Client: The target is thiopurine S-methyltransferase from Paraperlucidibaca, with this sequence: MHTEFWHERWQKQEIGFHRSQVHPQLAAHFKQLPESARERVFVPLCGKSLDMLWLIEQGTQVVGSELSALAIEAFAAENALALTATTCDEHIRHDGDQLRLWQGDFFTLAAEQIACSGFYDRAALVALPPAMRQDYVAQLERLLSPTASGLLITFAYDTAAMSGPPFSTTPADVQALFQAHWHVERLSSEDVIAGHPGMQARGLKSLEESVWRLTRRSS

My starting minibinder is: MKKTNFKNKTPDENYDLAFELGKEEPVSKDVLSLVKEFQELYKDFVGVDKFETIYAFGFGVIYKIRKR

This is the structural model for those sequences.
Amino acid sequence: MHTEFWHERWQKQEIGFHRSQVHPQLAAHFKQLPESARERVFVPLCGKSLDMLWLIEQGTQVVGSELSALAIEAFAAENALALTATTCDEHIRHDGDQLRLWQGDFFTLAAEQIACSGFYDRAALVALPPAMRQDYVAQLERLLSPTASGLLITFAYDTAAMSGPPFSTTPADVQALFQAHWHVERLSSEDVIAGHPGMQARGLKSLEESVWRLTRRSS
Amino acid sequence: MKKTNFKNKTPDENYDLAFELGKEEPVSKDVLSLVKEFQELYKDFVGVDKFETIYAFGFGVIYKIRKR
Repeated sequence: MHTEFWHERWQKQEIGFHRSQVHPQLAAHFKQLPESARERVFVPLCGKSLDMLWLIEQGTQVVGSELSALAIEAFAAENALALTATTCDEHIRHDGDQLRLWQGDFFTLAAEQIACSGFYDRAALVALPPAMRQDYVAQLERLLSPTASGLLITFAYDTAAMSGPPFSTTPADVQALFQAHWHVERLSSEDVIAGHPGMQARGLKSLEESVWRLTRRSS
Repeated sequence: MKKTNFKNKTPDENYDLAFELGKEEPVSKDVLSLVKEFQELYKDFVGVDKFETIYAFGFGVIYKIRKR
């Protein structure tokens, strides 16, 4: 049921349109992560991301973190998912097939709730006020395996034109945030402004999207 | 929670406003309850990005809690 259910949904015409919305860089680089990092993947601030469905189709167990009940409800309804909610202290846990979503404060999650050696950060780091970035990275480190590896997608742009969100996160910012405890590898970089008319309307003339592979350093 | 006008604001302005509102909430309520209240109060909000605004509010609450 599990893999065949997702496969059938991806093959149906209505869900085939949603496949075009999976981030192409996730599809391009995910299988280059170590096998242990692809078994169970943490997706912080996961929203309604179709990337989670793509990960599930790869056989991956997905663990998400999300503040908004509306986002979780919309994700489940839009994709015909049956999620079972359980209250767990400061969080509500939503369980489905190959999927566990922790509703609540990301910063109060514990490693045993996550139990992941992989992660996928799209729209999480860049959604945070810059003042909270160091705390975010520290929490991510506490949550993940000491051998963790993952993908991070960042935007960089001229902050004179727009202040965020998404907040500008330059390659120098990524190095400063991660290099002490992670090997930082830039996998790709592309100007994607043509595909972001909303950001064009806010005054941006360019939008550098970078994809990073991050791997925990040996202590 | 005070009623606030998000109408006719840029995404930057909405984010900043929601973040500041979150920082004004009493720390006696938990993040889940406060985010739920915000979502109910603004469930018909038609701003640029409803989820980014919810995140901004929640981050404001969390930021205040972590600064204590």

Consultant: All the structures and outcomes here are computed, with each design judged at its predicted interface rather than measured.

Client: The first mutant changes Q to E at position 39. Is it predicted to bind more tightly or more loosely than the starting design?

Consultant: More tightly, in the prediction. The binder's Q39, in its second helix, hydrogen bonds to the target's S68 and rests against L70. E39 keeps both contacts and adds hydrogen bonds to the backbone of the target's A69 and L70. These residues begin a helix, where exposed backbone NH groups suit a negative side chain, which probably explains the gain. This mutant becomes the parent sequence.

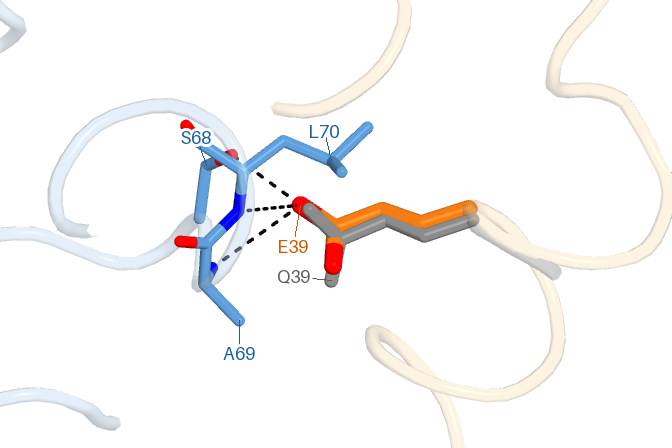
Q to E at position 39 beside the target's S68, A69 and L70, with the old side chain gray, the new one orange and target residues blue. These views use one predicted model apiece and draw its polar contacts as dashes; the text goes by what most predictions agree on, which may be fewer bonds.

Client: Is K to E at position 36, with T to L at position 53, a predicted improvement over the parent sequence?

Consultant: No, it's on par. The binder's K36 only grazes the target's I92 and Q103, and E36 makes no lasting contact. Position 53, in the third helix, stays clear of the target as either T or L, so there is little to gain or lose. Neither edit is kept.

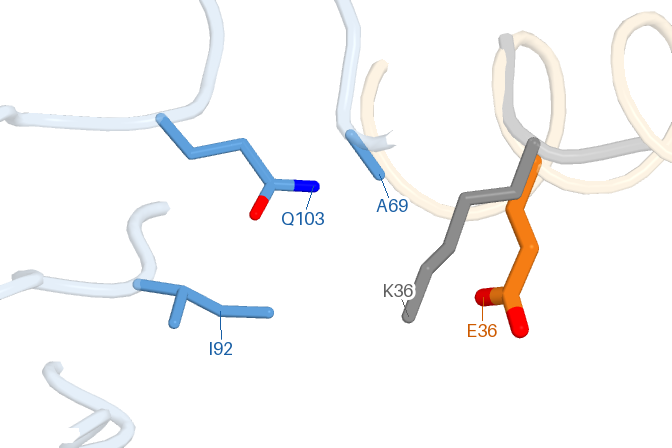
K to E at position 36, with the target's A69, I92 and Q103.

Client: Does Y to A at position 15 strengthen the modelled binding?

Consultant: No, predicted binding gets far weaker, and the mutant cannot be placed reliably on the target. The binder's Y15, in the first helix, lies against the target's P129, P165 and F167 and hydrogen bonds to the backbone of A127. Alanine has neither ring nor hydroxyl, so I infer that the edit removes an anchor. Y15 stays.

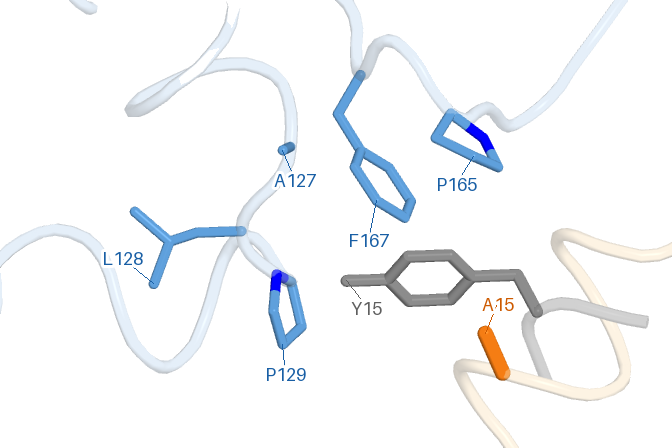
Y to A at position 15, laid onto the parent sequence's pose, with the target's A127, P129, P165 and F167.

Client: Is L to I at position 32, with E to K at position 39, a predicted upgrade or downgrade?

Consultant: A large downgrade. The binder's I32 still meets the target's H91 and I92, trading Q103 for G104. K39 loses the hydrogen bonds to the target's S68, A69 and L70, and merely brushes L70. Lysine cannot accept those backbone bonds, making it the likelier culprit, although the edits aren't separated. Both are dropped.

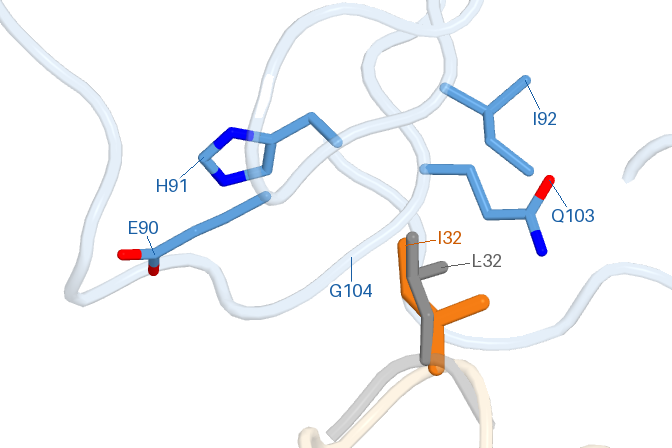
L to I at position 32, with the target's H91, I92, Q103 and G104.

Client: I need something at least as good as the parent sequence. Is Y to H at position 15, with L to F at position 32, expected to clear that bar?

Consultant: No, it falls short. The binder's H15 still touches the target's P165 and F167, but loses P129 and the hydrogen bond to A127. The binder's F32 keeps the target's I92 and Q103 but loses H91. A smaller, more polar ring at 15 or a bulkier group at 32 could each fit less well, so the parent sequence stands.

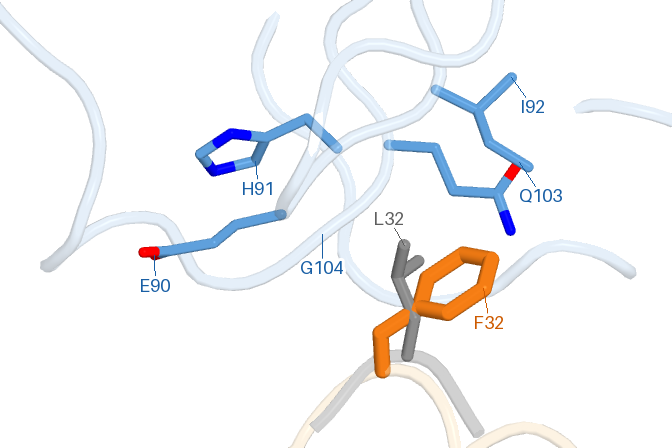
L to F at position 32, with the target's H91, I92, Q103 and G104.

Client: Does F to Q at position 19, with R to P at position 66, give a tighter or looser predicted binder?

Consultant: Much looser, with no dependable binding position predicted. In the parent sequence, the binder's F19 rests on the target's P129, while its R66 lies against the target's F107 and forms a salt bridge with D135. Glutamine makes a nonpolar contact polar, and proline removes the charge and may disrupt the third helix. Either could be responsible, and neither is kept.

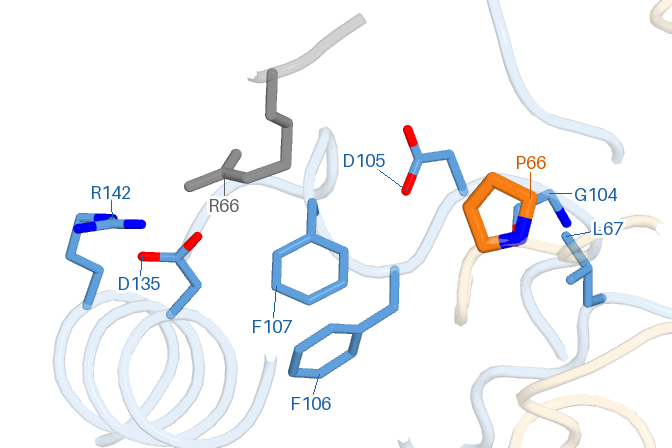
R to P at position 66, laid onto the parent sequence's pose, with the target's F107, D135 and R142.

Client: Is Y to F at position 15, with K to L at position 36, a predicted improvement?

Consultant: No, it's about level. The binder's F15 gives up the hydrogen bond to the target's A127 but still covers P129, P165 and F167. Its L36 only skims the target's A69 and Q103. Alongside the alanine and histidine mutants, this suggests that a large, nonpolar ring matters more at 15 than the hydroxyl does. The parent sequence is unchanged.

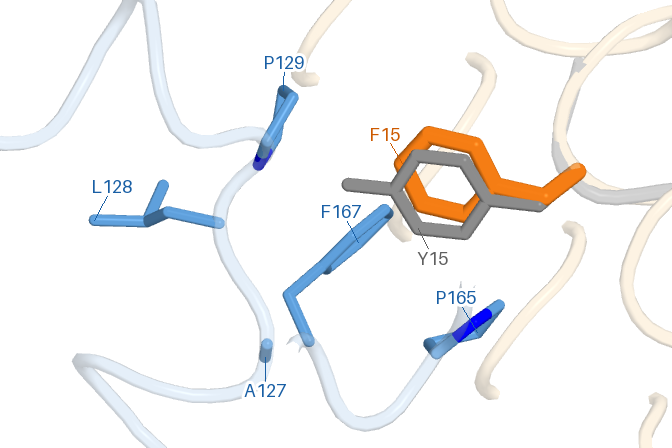
Y to F at position 15, with the target's A127, P129, P165 and F167.

Client: Is Y to N at position 55, with I to V at position 62, expected to strengthen binding?

Consultant: No, predicted binding stays about the same. The binder's Y55, in the third helix, sits against the target's L45, E66 and L67 and hydrogen bonds to E66, whereas N55 hardly reaches the target. The binder's V62 keeps isoleucine's contacts with the target's D105, F107 and M132. The contacts don't explain why losing the tyrosine costs so little. Neither edit carries forward.

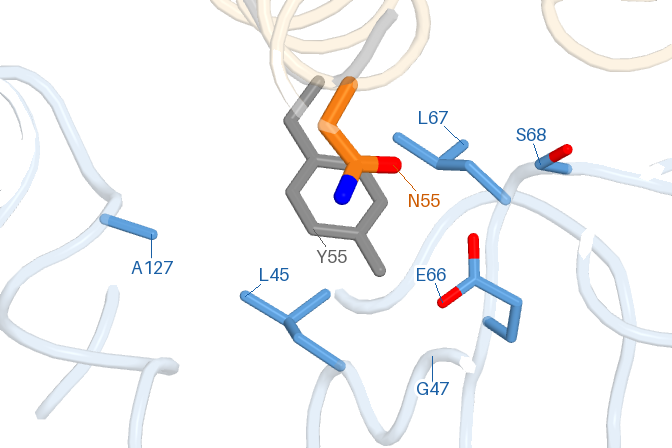
Y to N at position 55, with the target's L45, E66 and L67.

Client: Upgrade or downgrade, in the prediction, for Y to R at position 55 with F to L at position 59?

Consultant: Neither; a sideways move. The binder's R55 forms a salt bridge with the target's E66 and hydrogen bonds to the backbone of L45 and A123. Its L59 keeps the target's L128 and M132 but loses phenylalanine's contacts with L45 and P129. Gains and losses may cancel, or both positions may simply tolerate these edits. The parent sequence stays.

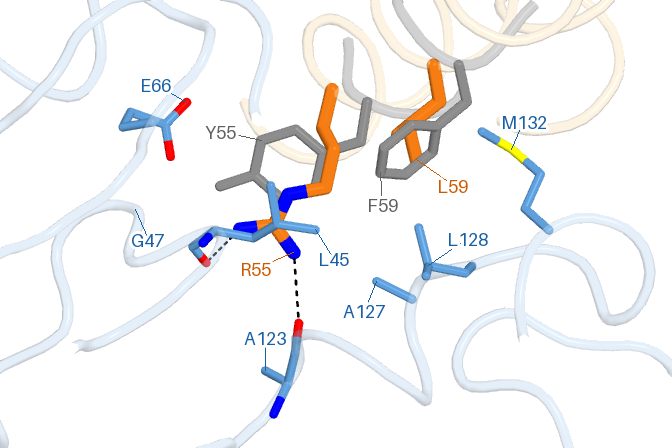
Y to R at position 55 and F to L at position 59, with the target's L45, E66, A123, L128 and M132.

Client: Is K to I at position 50 predicted to be at least as good as the parent sequence?

Consultant: Yes, it matches it. Neither side chain at this third-helix position makes a stable contact with the target, so trading charge for a nonpolar group seems to matter little. With no gain, the edit is left out.

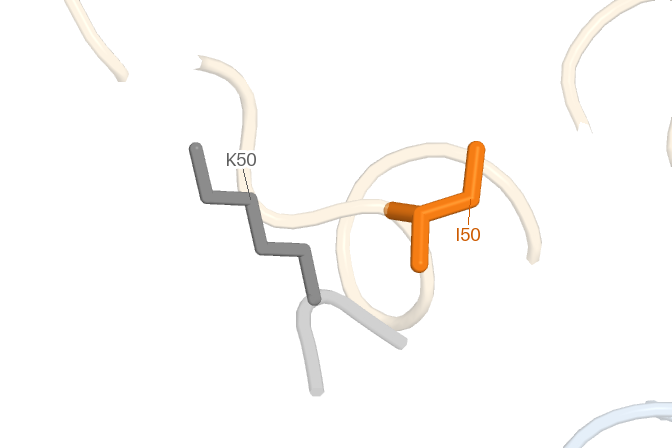
K to I at position 50, with no target residue near enough to draw.

Client: Is E to R at position 39, with I to L at position 62, predicted to bind more tightly or more loosely?

Consultant: Far more loosely. The binder's R39 rests on the target's L70 but loses the hydrogen bonds to S68, A69 and L70. Its L62 keeps the target's D105 and F107 but loses M132, which may contribute. As with lysine, a positive side chain at 39 accompanies a large drop, fitting the idea that this spot wants a hydrogen bond acceptor. Both edits are discarded.

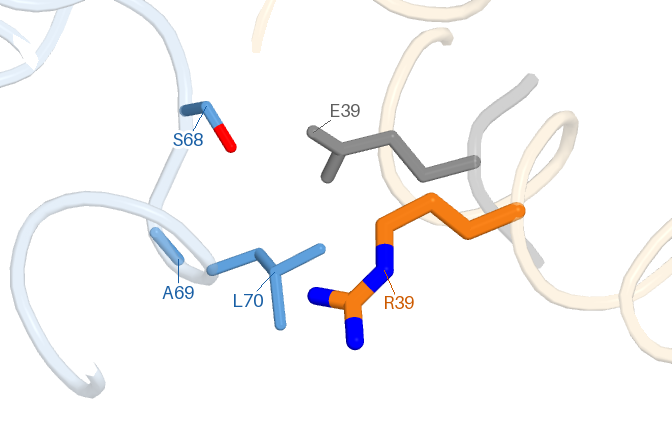
E to R at position 39, with the target's S68, A69 and L70.

Client: Is K to E at position 36, on its own, a predicted improvement?

Consultant: No, it's on par. Here the binder's E36 hydrogen bonds to the target's Q103, which lysine only grazes. That bond is absent from the earlier mutant containing E36, so it may be too marginal to matter. K36 stays.

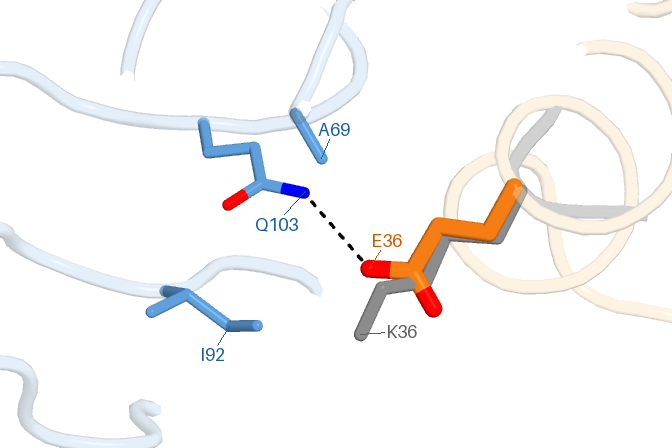
K to E at position 36, with the target's A69, I92 and Q103.

Client: Does T to V at position 4, with V to L at position 27, strengthen the modelled binding?

Consultant: Yes, it strengthens predicted binding. Both positions lie in binder loops and have no consistent contact with the target before or after. Elsewhere, the binder's F51 loses its contact with the target's K48, so the contacts don't explain the gain. The edits might steady the binder's fold, but that is a guess, and neither can take the credit alone. This mutant becomes the parent sequence.

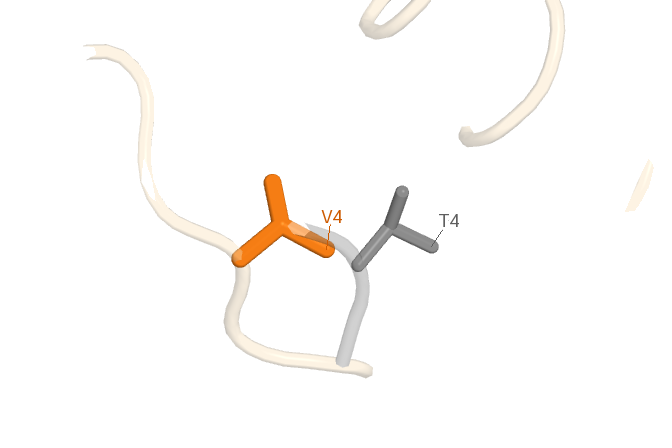
T to V at position 4, with no target residue near enough to draw.

Client: Is L to V at position 32, with F to V at position 59, a predicted upgrade or downgrade?

Consultant: A downgrade. The binder's L32 lies against the target's H91, I92, Q103 and G104, while V32 only skims that surface. Its V59 keeps the target's L128, P129 and M132 but loses L45. Valine is probably too short at one or both positions, and neither edit is kept.

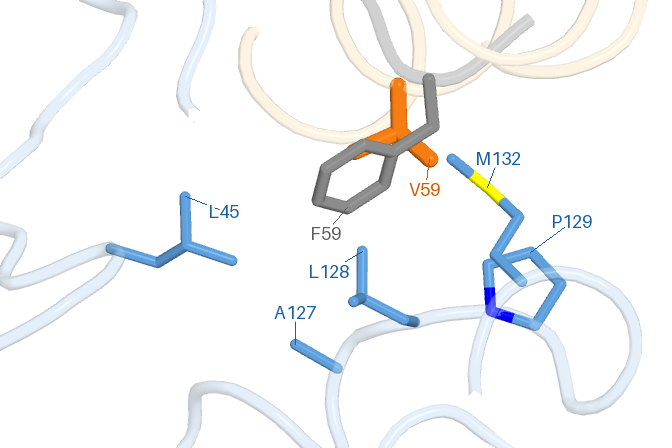
F to V at position 59, with the target's L45, L128, P129 and M132.

Client: Is F to M at position 59, with R to F at position 66, expected to at least match the parent sequence?

Consultant: No, it falls far short. The binder's M59 keeps the target's L128, P129 and M132, trading L45 for L67. Its F66 touches the target's F107 and M132 but cannot form the salt bridge with D135. Both mutants lacking R66 fare very badly, which points to that bridge, though each carries a second edit. The parent sequence stands.

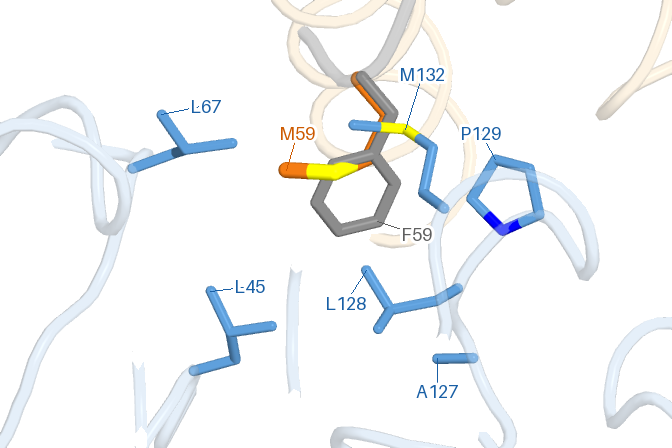
F to M at position 59, with the target's L45, L67, L128, P129 and M132.

Client: Which design is best overall?

Consultant: The one with Q to E at position 39, T to V at position 4 and V to L at position 27. It is predicted to bind far better than the starting design, with a confidently modelled interface: MKKVNFKNKTPDENYDLAFELGKEEPLSKDVLSLVKEFEELYKDFVGVDKFETIYAFGFGVIYKIRKR

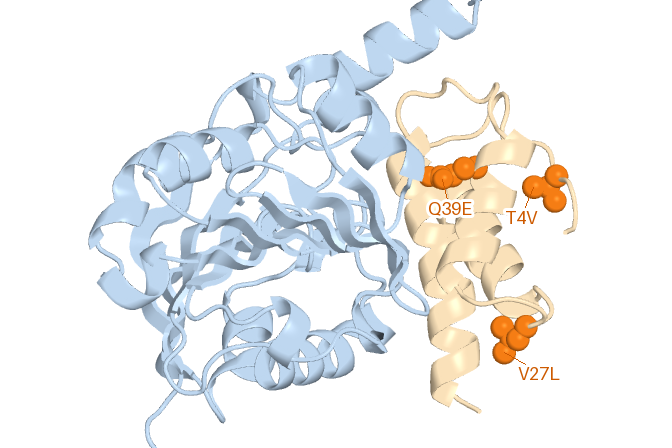
The final complex, with the target pale blue, the binder pale orange and side chains that differ from the start as orange spheres.

Client: What does this target want from a binder?

Consultant: The predictions favor glutamate at binder position 39, facing the target's S68, A69 and L70, and a large aromatic ring at 15, against the target's P129, P165 and F167. These have the clearest support, since each is also changed alone.

Paired edits suggest keeping the binder's R66 opposite the target's D135, its L32 against the target's H91 and I92, its F19 on the target's P129, and a sizeable nonpolar residue at 59 against the target's L128 and M132. The binder's D12 pairs with the target's S163 and R202, but its importance is untested. Binder positions 36, 50, 53 and 55 appear tolerant, while V4 and L27 help as a pair for unclear reasons.

The predictions argue against a positive charge at binder position 39, a small side chain at 15, losing the arginine at 66, and shortening 32 and 59 together.